Client: A tryptophan on one of the target's helices, right beside a tyrosine, is the landmark of this site. The target is a methyltransferase domain-containing protein, or possibly one domain of it, and the binder is a 66-residue minibinder.

Target sequence: MRRPLRRAGHGRHTRPAAQRHLRGNGARPMTDVTTAADRAAAYWNSPGTVTEFRSLDVQPYLTDLLARTAVDGPALDVGCGGGRNTLALLERGFDVLAVDLHAGMVEATRARTAAYPSGRISVRQGPAHEIPAQDGTFALAVCQGVLHNAVDRAQWAATVTELARVLRPGGLLALNTFTCETLDPMLRAGTEDGQYLLPDNVPMVLLPVDEVLAAFTAAGLAARGETHTYVRDLDVGPRAVLRCVLRREGD

Starting binder: MTEMEKKEQLLEFLWNKAWETSNMKILKAILKILERRAEETDDKKFKKKLNRAIKRVQTYMFALQP

This is the structural model for those sequences.
């Protein structure tokens, strides 16, 4: 699934991927009748959102992690947004695959990384639960602000499985996600436990920290070092955040 | 143009302006205008449109701050 996801697949014969690009990057008509996934995609592709993400800088904890991590294989940036973490990975010396569900974010990342040769960087449009790479490819994956945008728990779990699949044994995952320990008052309960709805019925999955970590452990990724939890007091409301580094077990 | 048509044009204008900006001060101002208009109107259909626009602005504001 995409964050927010466009429904694709066998049961949705009315929306084939024949066009291969998203064209709805302008103003959205107020009277537009769309699915929750289409509304979510529109919000993430709006000119305002893409502009905001283009200006974001890498967080210090990631630069600190990169400084002490060997460059001995390629890196993955899942949900690359406007490319802040993609650029940090390239500057550290990694060859990078960057993926984002949203065409506007892909374009912004390509622009931000244009100084690097094509052998160092590939930016692909696609969902976090279908990463275009072979098993065990990446030495390091960054997944910031992605898991909570799953449309349901099944897609959330599929994303966890996919992250574990593409990491090599001993590879690291730098993870940030919103959790349910503090909920924004605008959120309403969804149709299943852990699913919440934004006011325009855009779904999110917010789980307890212990459940998130248990899911990764079950997928073969164990916490490395301290797990950090905190609340961000944003203009739009509070966000409970889990930040951690996980290591794929084995070999 | 009818009075209702003018009100609907203003609503569409406000949503389009919200859609174009990442400035939270402007978005909060637009949201306050929409909320006041929703409280003031007795037209059930227009009130529903205003409430939908309010939900869209709130959801957009959330998306802007990951």
């Amino acid at each position: 699934m995409r964050r927010p996801l466009r429904r694709a697949g066998h049961g949705r014969h009315t929306r084939p991927a024949a066009q291969r690009h998203l064209r709805g990057n302008g103003a959205r008509p107020m009277t537009d009748v769309t699915t929750a996934a289409d509304r979510a995609a529109a919000y993430w592709n709006s000119p305002g959102t893409v502009t905001e993400f283009r200006s974001l800088d890498v967080q210090p904890y990631l630069t600190d992690l990169l400084a002490r991590t060997a460059v001995d294989g390629p890196a993955l940036d899942v949900g690359c947004g406007g490319g802040r973490n993609t650029l940090a990975l390239l500057e550290r010396g990694f060859d990078v695959l960057a993926v984002d569900l949203h065409a506007g974010m892909v374009e912004a990342t390509r622009a931000r990384t244009a100084a690097y040769p094509s052998g160092r960087i590939s930016v692909r449009q696609g969902p976090a639960h279908e990463i275009p790479a072979q098993d065990g490819t990446f030495a390091l994956a960054v997944c910031q602000g992605v898991l909570h945008n799953a449309v349901d728990r099944a897609q959330w779990a599929a994303t966890v499985t996919e992250l574990a699949r593409v990491l090599r044994p001993g590879g690291l995952l730098a993870l940030n996600t919103f959790t349910c320990e503090t909920l924004d008052p605008m959120l309403r309960a969804g149709t299943e436990d852990g699913q919440y709805l934004l006011p325009d019925n855009v779904p999110m999955v917010l789980l307890p920290v212990d459940e998130v970590l248990a899911a990764f452990t079950a997928a073969g990724l164990a916490a490395r070092g301290e797990t950090h939890t905190y609340v961000r007091d944003l203009d739009v409301g509070p966000r409970a955040v889990l930040r951690c580094v996980l290591r794929r077990e084995g070999d | 143009m009818t009075e209702m048509e003018k009100k609907e044009q203003l609503l569409e204008f406000l949503w389009n302006k919200a859609w174009e900006t990442s400035n939270m001060k402007i978005l909060k101002a637009i949201l306050k205008i929409l909320e006041r208009r929703a409280e003031e109107t007795d037209d059930k259909k227009f009130k529903k449109k205003l409430n939908r626009a309010i939900k869209r602005v709130q959801t957009y504001m959330f998306a802007l701050q990951p």

Consultant: That tryptophan is the target's W44, next to Y43. The binder lays its third helix across them, with further contacts from its first two helices. Every structure here is computed, and every verdict on binding is a prediction drawn from the modelled interface, not a measurement. Each step is compared with the baseline, the best design up to that point.

Client: If the binder carries K55Y, does binding get stronger?

Consultant: No, it is predicted to weaken sharply, and the mutation is dropped. The binder's K55, in helix 3, rests against the target's P199. With tyrosine, no reliable binding pose emerges. A bulky, rigid ring may fit less easily beside that loop than a flexible chain does.

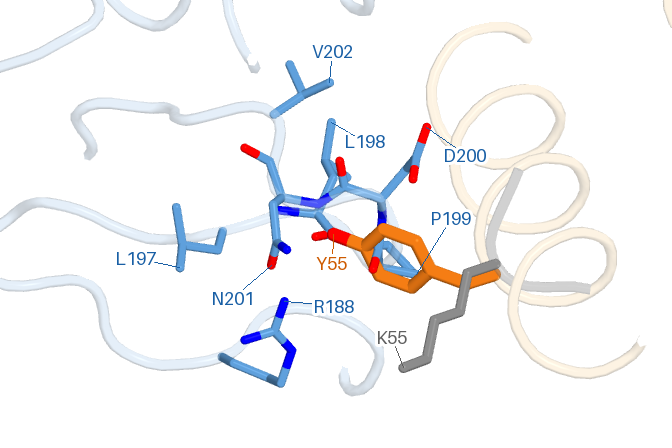
K55Y laid onto the baseline's pose near the target's L198, P199 and D200, with the old side chain gray, the new one orange and target residues blue. In every panel, a dashed line is a polar contact in that particular model; some don't hold up in repeat predictions, and the text doesn't count them.

Client: Do W15F, K55R and P66M together loosen the binder's hold?

Consultant: No, the predicted hold becomes firmer, and all three enter the baseline. In helix 1, F15 keeps the tryptophan's contact with the target's M30 but loses its hydrogen bond to the backbone of R28. The binder's R55 sits against P199 as lysine did.

The biggest rearrangement is at the binder's C-terminus. P66 touched the target's F53 and made a backbone hydrogen bond to R232, whereas M66 lies against W44, N149, F178 and M204. The binder's Q65 also gains packing and a hydrogen bond with the target's D235. A pliable, nonpolar methionine plausibly suits that largely hydrophobic cluster, but the mutations arrive together, so none can take the credit alone.

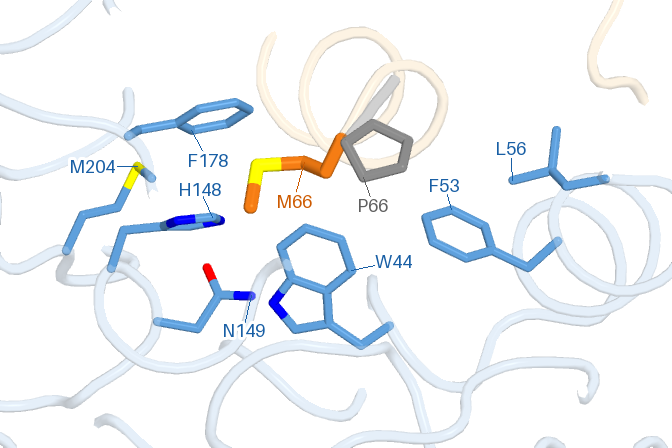
P66M among the target's W44, F53, N149, F178 and M204.

Client: Does W19K make the binder stick better?

Consultant: No, it makes predicted binding worse, so tryptophan stays. W19, in helix 1, spreads over the target's R28, A42, Y43 and S46. Lysine leaves only a backbone-to-backbone hydrogen bond with G48. The likely cost is the broad ring surface, which a thin, charged chain cannot replace.

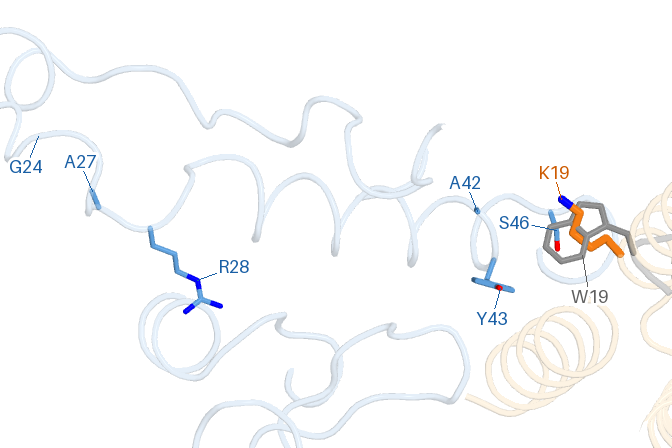
W19K beside the target's R28, A42, Y43 and S46.

Client: Is F62K an improvement or a regression?

Consultant: A large predicted regression, and it is discarded. The binder's F62, in helix 3, nestles among the target's M186, L198 and M204, with D184 and R239 alongside. With lysine, the complex has no convincing arrangement. Putting a charge among those greasy side chains is probably costly, even with an aspartate nearby.

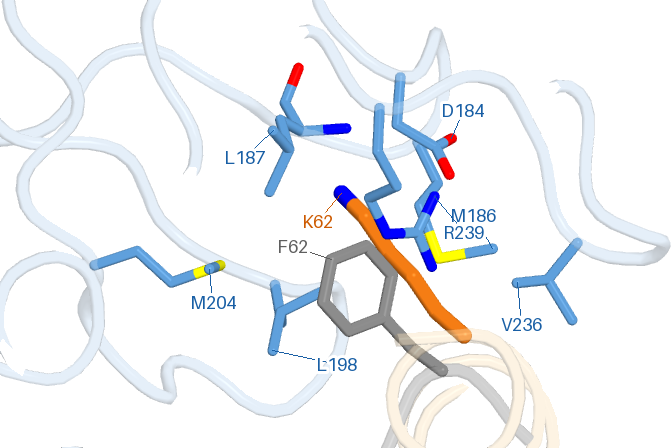
F62K laid onto the baseline's pose among the target's D184, M186, L198, M204 and R239.

Client: Would E12Q strengthen binding?

Consultant: No, predicted binding stays about the same, and the baseline keeps E12. Neither glutamate nor glutamine at this helix 1 position touches the target consistently, so the charge seems to matter little.

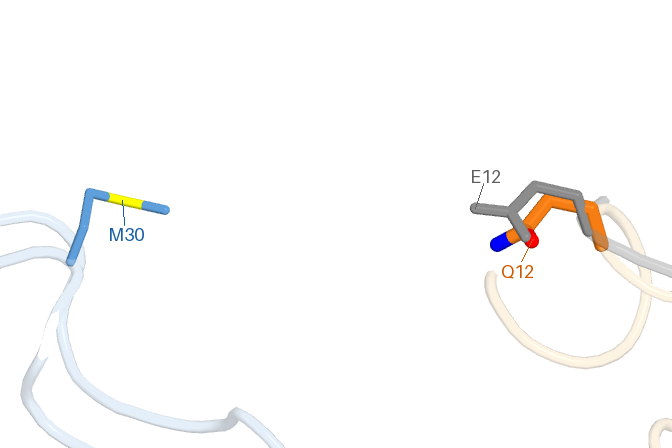
E12Q with the target's M30.

Client: Does T59V reduce the hold?

Consultant: Yes, the predicted hold is greatly reduced, so threonine stays. The binder's T59, in helix 3, fits against the target's Y43, L198, D200 and V202 and hydrogen-bonds to the backbone of D200. The valine variant finds no dependable pose. Valine has nearly the same shape, with a methyl replacing the hydroxyl, which suggests that the hydrogen bond is important.

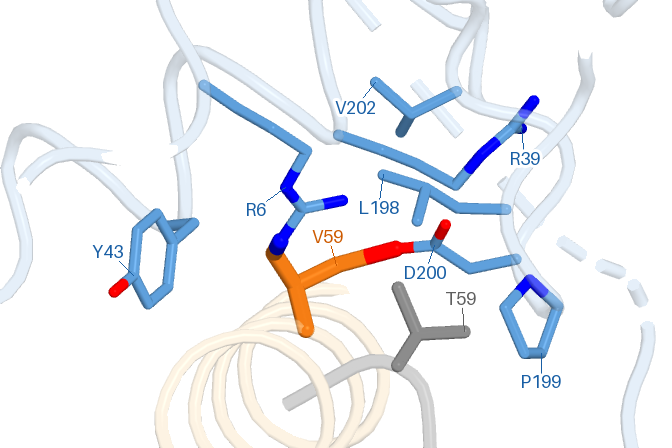
T59V near the target's Y43, L198, D200 and V202.

Client: Does A53I help the binder stick?

Consultant: No, predicted binding gets worse, and alanine remains. Position 53 is in the binder's helix 3, but neither side chain makes a lasting contact with the target, so the contacts don't explain the loss.

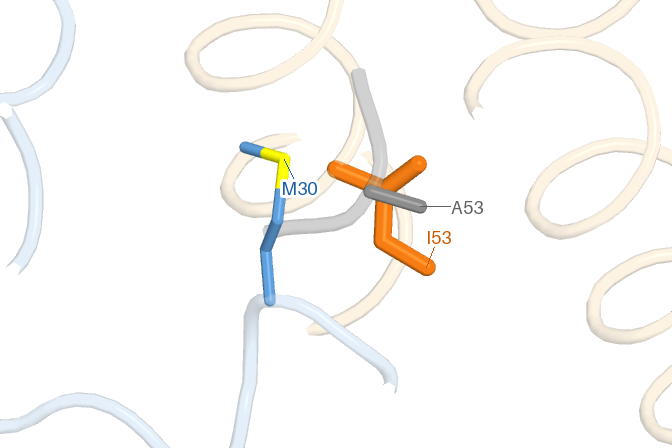
A53I with the target's M30.

Client: Is R56Y a step up or down from the baseline?

Consultant: A long way down in the predictions, so it is set aside. The binder's R56, in helix 3, lies against the target's M30 and D200, hydrogen-bonds to the backbone of T31 and forms a salt bridge with D200. With tyrosine, the binder cannot be placed with confidence. The ring lacks arginine's positive charge and flexible reach, and either could matter.

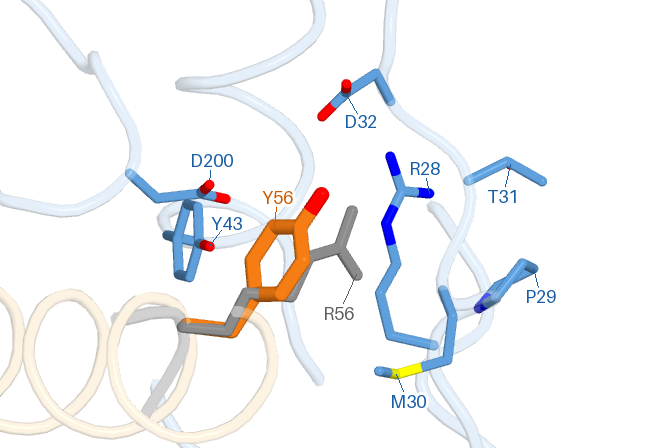
R56Y laid onto the baseline's pose near the target's M30, T31 and D200.

Client: With T59N, would binding get stronger?

Consultant: No, it is expected to weaken greatly, and T59 is retained. No trustworthy pose replaces threonine's fit against the target's Y43, L198, D200 and V202. Asparagine can form hydrogen bonds, but its amide has a different shape and reach. Taken with valine, this suggests the spot needs both a compact shape and a well-placed hydroxyl.

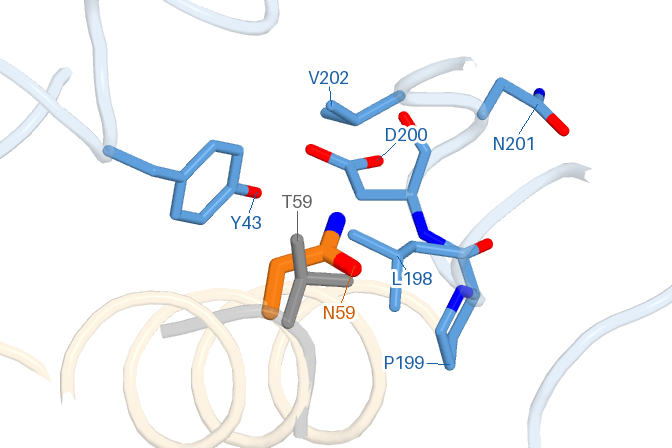
T59N laid onto the baseline's pose near the target's Y43, L198, D200 and V202.

Client: Does R56F weaken the grip?

Consultant: Yes, the predicted grip is far weaker, so arginine stays. Again the model settles on no clear pose. Phenylalanine can offer neither the salt bridge to the target's D200 nor a side-chain hydrogen bond to T31. Since both aromatic rings fare badly, tyrosine's hydroxyl is unlikely to be the problem.

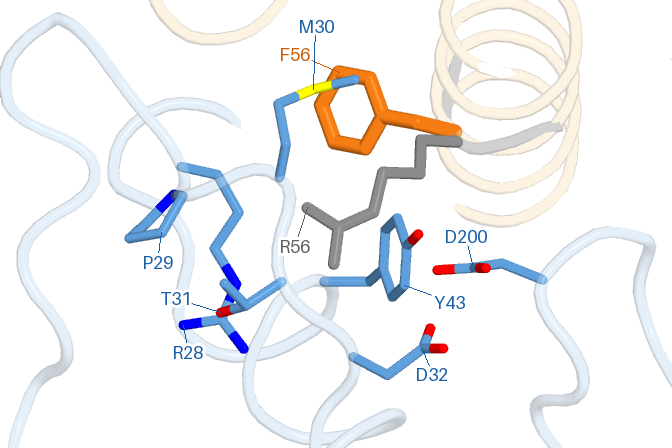
R56F laid onto the baseline's pose near the target's M30, T31 and D200.

Client: Does M66E make it stick better?

Consultant: No, it makes predicted binding much worse, and methionine is kept. The binder's M66 lies against the target's W44, N149, F178 and M204, while the glutamate variant has no reliable pose. The side chains are similar in length, so the likely trouble is a carboxylate giving up water to enter mostly nonpolar surroundings.

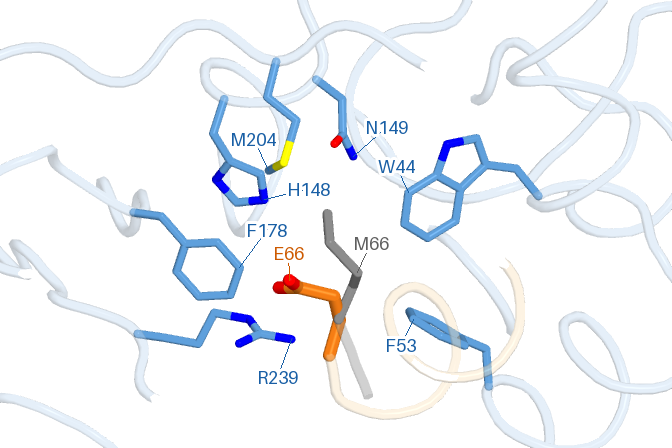
M66E laid onto the baseline's pose among the target's W44, N149, F178 and M204.

Client: Is E20N an improvement or a regression?

Consultant: A predicted improvement, and it joins the baseline. It removes a negative charge from the binder's helix 1, next to W19. Neither the old nor the new residue stays in touch with the target, so the contacts leave this gain unexplained.

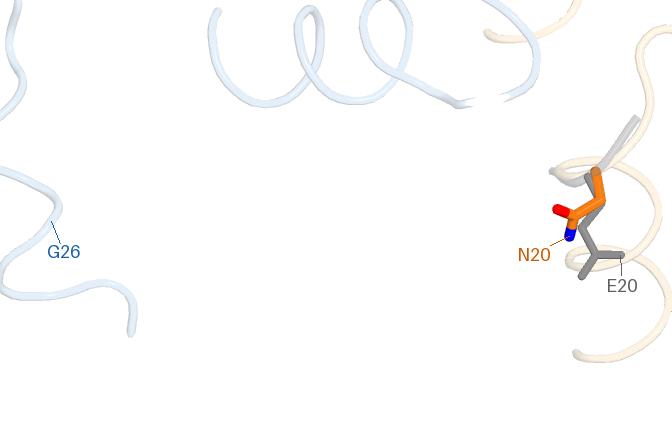
E20N with the target's G26.

Client: If the binder carries A63I, does binding strengthen?

Consultant: Yes, it is predicted to get stronger, and the mutation is carried forward. In helix 3, alanine reaches only the target's W44, while isoleucine also meets Y43 and L198. The larger nonpolar side chain appears to fill space that alanine leaves open. Elsewhere, the binder's W19 gains contact with the target's A42, R56 with D200, and F62 with L187, while the binder's M24 loses contact with D235.

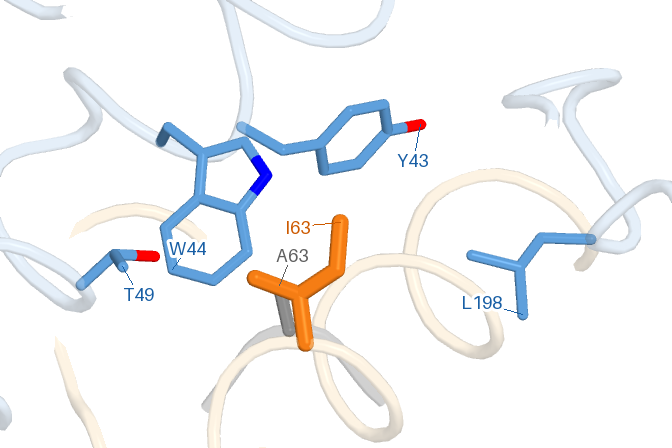
A63I beside the target's Y43, W44 and L198.

Client: Does T59K reduce the hold?

Consultant: Yes, the predicted hold drops steeply, and threonine stays. No credible pose appears. One might imagine lysine pairing with the target's D200, but threonine bonds to that residue's backbone, close against Y43, L198 and V202. A long, charged chain probably cannot reproduce that fit.

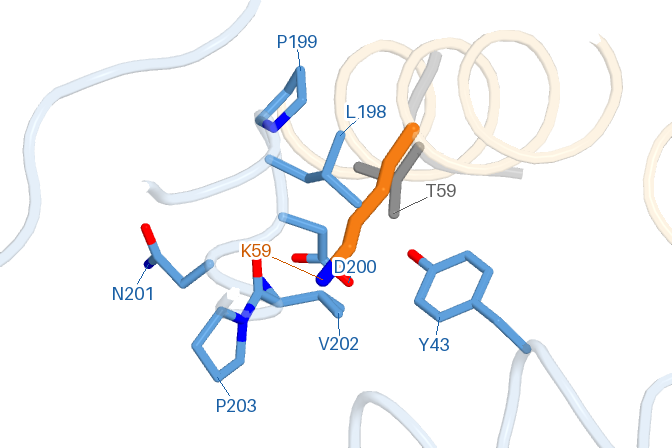
T59K laid onto the baseline's pose near the target's Y43, L198, D200 and V202.

Client: Do R55A, Q58M and M66D together improve binding?

Consultant: No, predicted binding is far worse, and none is kept. In the baseline, the binder's R55 and Q58 both touch the target's P199 from helix 3, and M66 contacts W44, H148, N149, F178 and M204. The variant's placement is uncertain. M66D is a reasonable suspect, given the result with glutamate, but this step cannot separate the mutations.

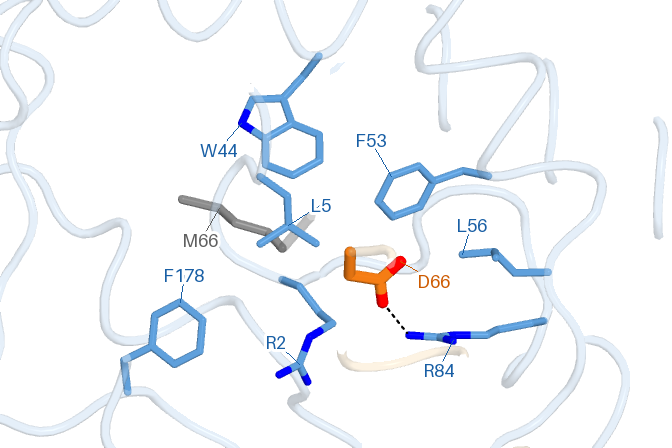
M66D with the target's W44, F53 and F178.

Client: Is Q65M a gain or a loss against the baseline?

Consultant: Neither, as it is predicted to perform on par, and Q65 remains. Near the end of helix 3, glutamine lies against the target's L234 and V236 and hydrogen-bonds to the backbone of D235 and V236. Methionine keeps the packing without those bonds. Either they add little, or better nonpolar contact makes up for them.

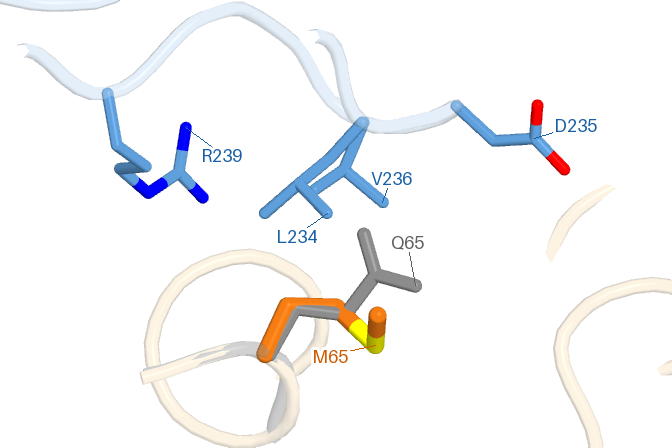
Q65M beside the target's L234, D235 and V236.

Client: Would T21N, M24W and T59N together make binding stronger?

Consultant: No, it is predicted to weaken severely, so all are dropped. The binder's T21, in a loop, only grazes the target's G48. M24, in helix 2, rests on V236, and T59 has its usual fit and hydrogen bond at D200. The variant yields no convincing pose. T59N alone is very damaging on an earlier baseline, so it could account for this, and we learn little about the other two.

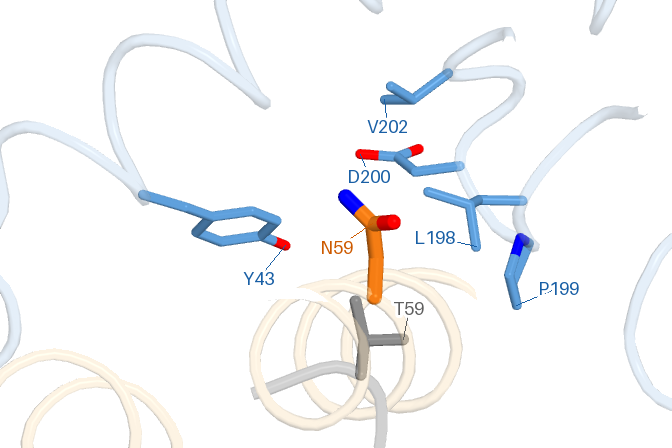
T59N near the target's Y43, L198, D200 and V202.

Client: Does R55N loosen the hold?

Consultant: No, the predicted hold is essentially unaffected, and the baseline keeps arginine. Asparagine touches the target's P199 just as arginine does. Positive charge and length therefore seem dispensable here, which fits the idea that tyrosine's trouble is its bulky ring.

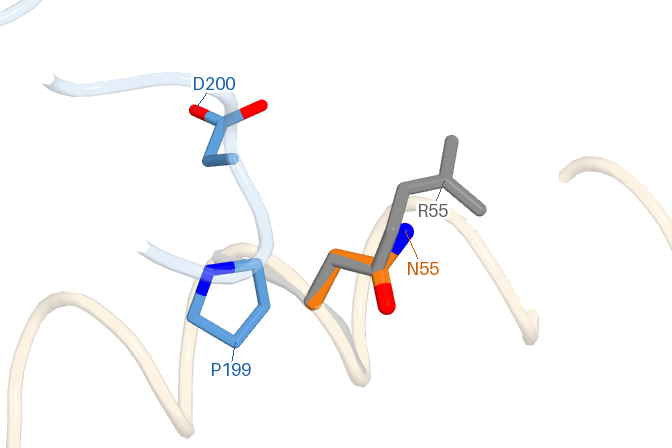
R55N beside the target's P199 and D200.

Client: Which design comes out best overall?

Consultant: The one carrying W15F, E20N, K55R, A63I and P66M. It is predicted to bind far better than the starting design, and its interface is modelled with confidence.

Final binder: MTEMEKKEQLLEFLFNKAWNTSNMKILKAILKILERRAEETDDKKFKKKLNRAIRRVQTYMFILQM

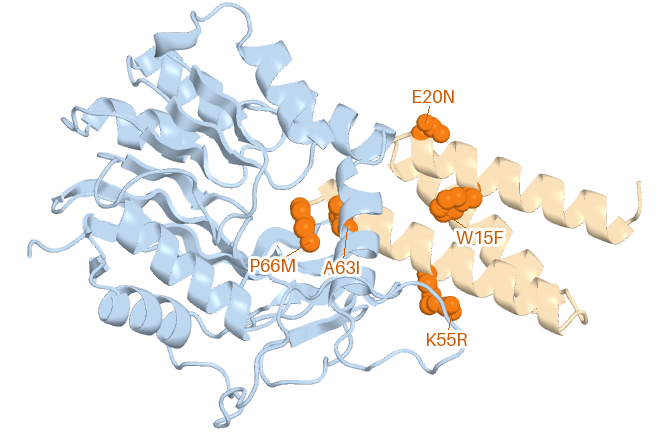
The whole final complex, with the target pale blue, the binder pale orange and the side chains that differ from the start as orange spheres.

Client: What does this target want from a binder?

Consultant: The predictions favor an interface built mainly on helix 3 and the C-terminus, with nonpolar side chains around the target's W44 and L198. That means phenylalanine at binder position 62 against M186, L198 and M204, isoleucine at 63 against Y43, W44 and L198, and methionine at 66 against W44, F178 and M204. From helix 1, W19 adds a broad ring over A42, Y43 and S46.

At the target's D200, they favor threonine at binder position 59, seemingly for both its shape and its hydrogen bond. They also favor arginine over aromatic rings at 56, although the final model shows it only packing against D200, without the earlier salt bridge.

There is more latitude at binder positions 55, which accepts asparagine, 65, which accepts methionine, and 12, which accepts glutamine. Away from the steady contacts, the predictions prefer asparagine at 20 and alanine at 53, for reasons that remain unclear. They argue against lysine at 19 or 62, an acidic residue at 66, tyrosine at 55, and valine, asparagine or lysine in place of T59.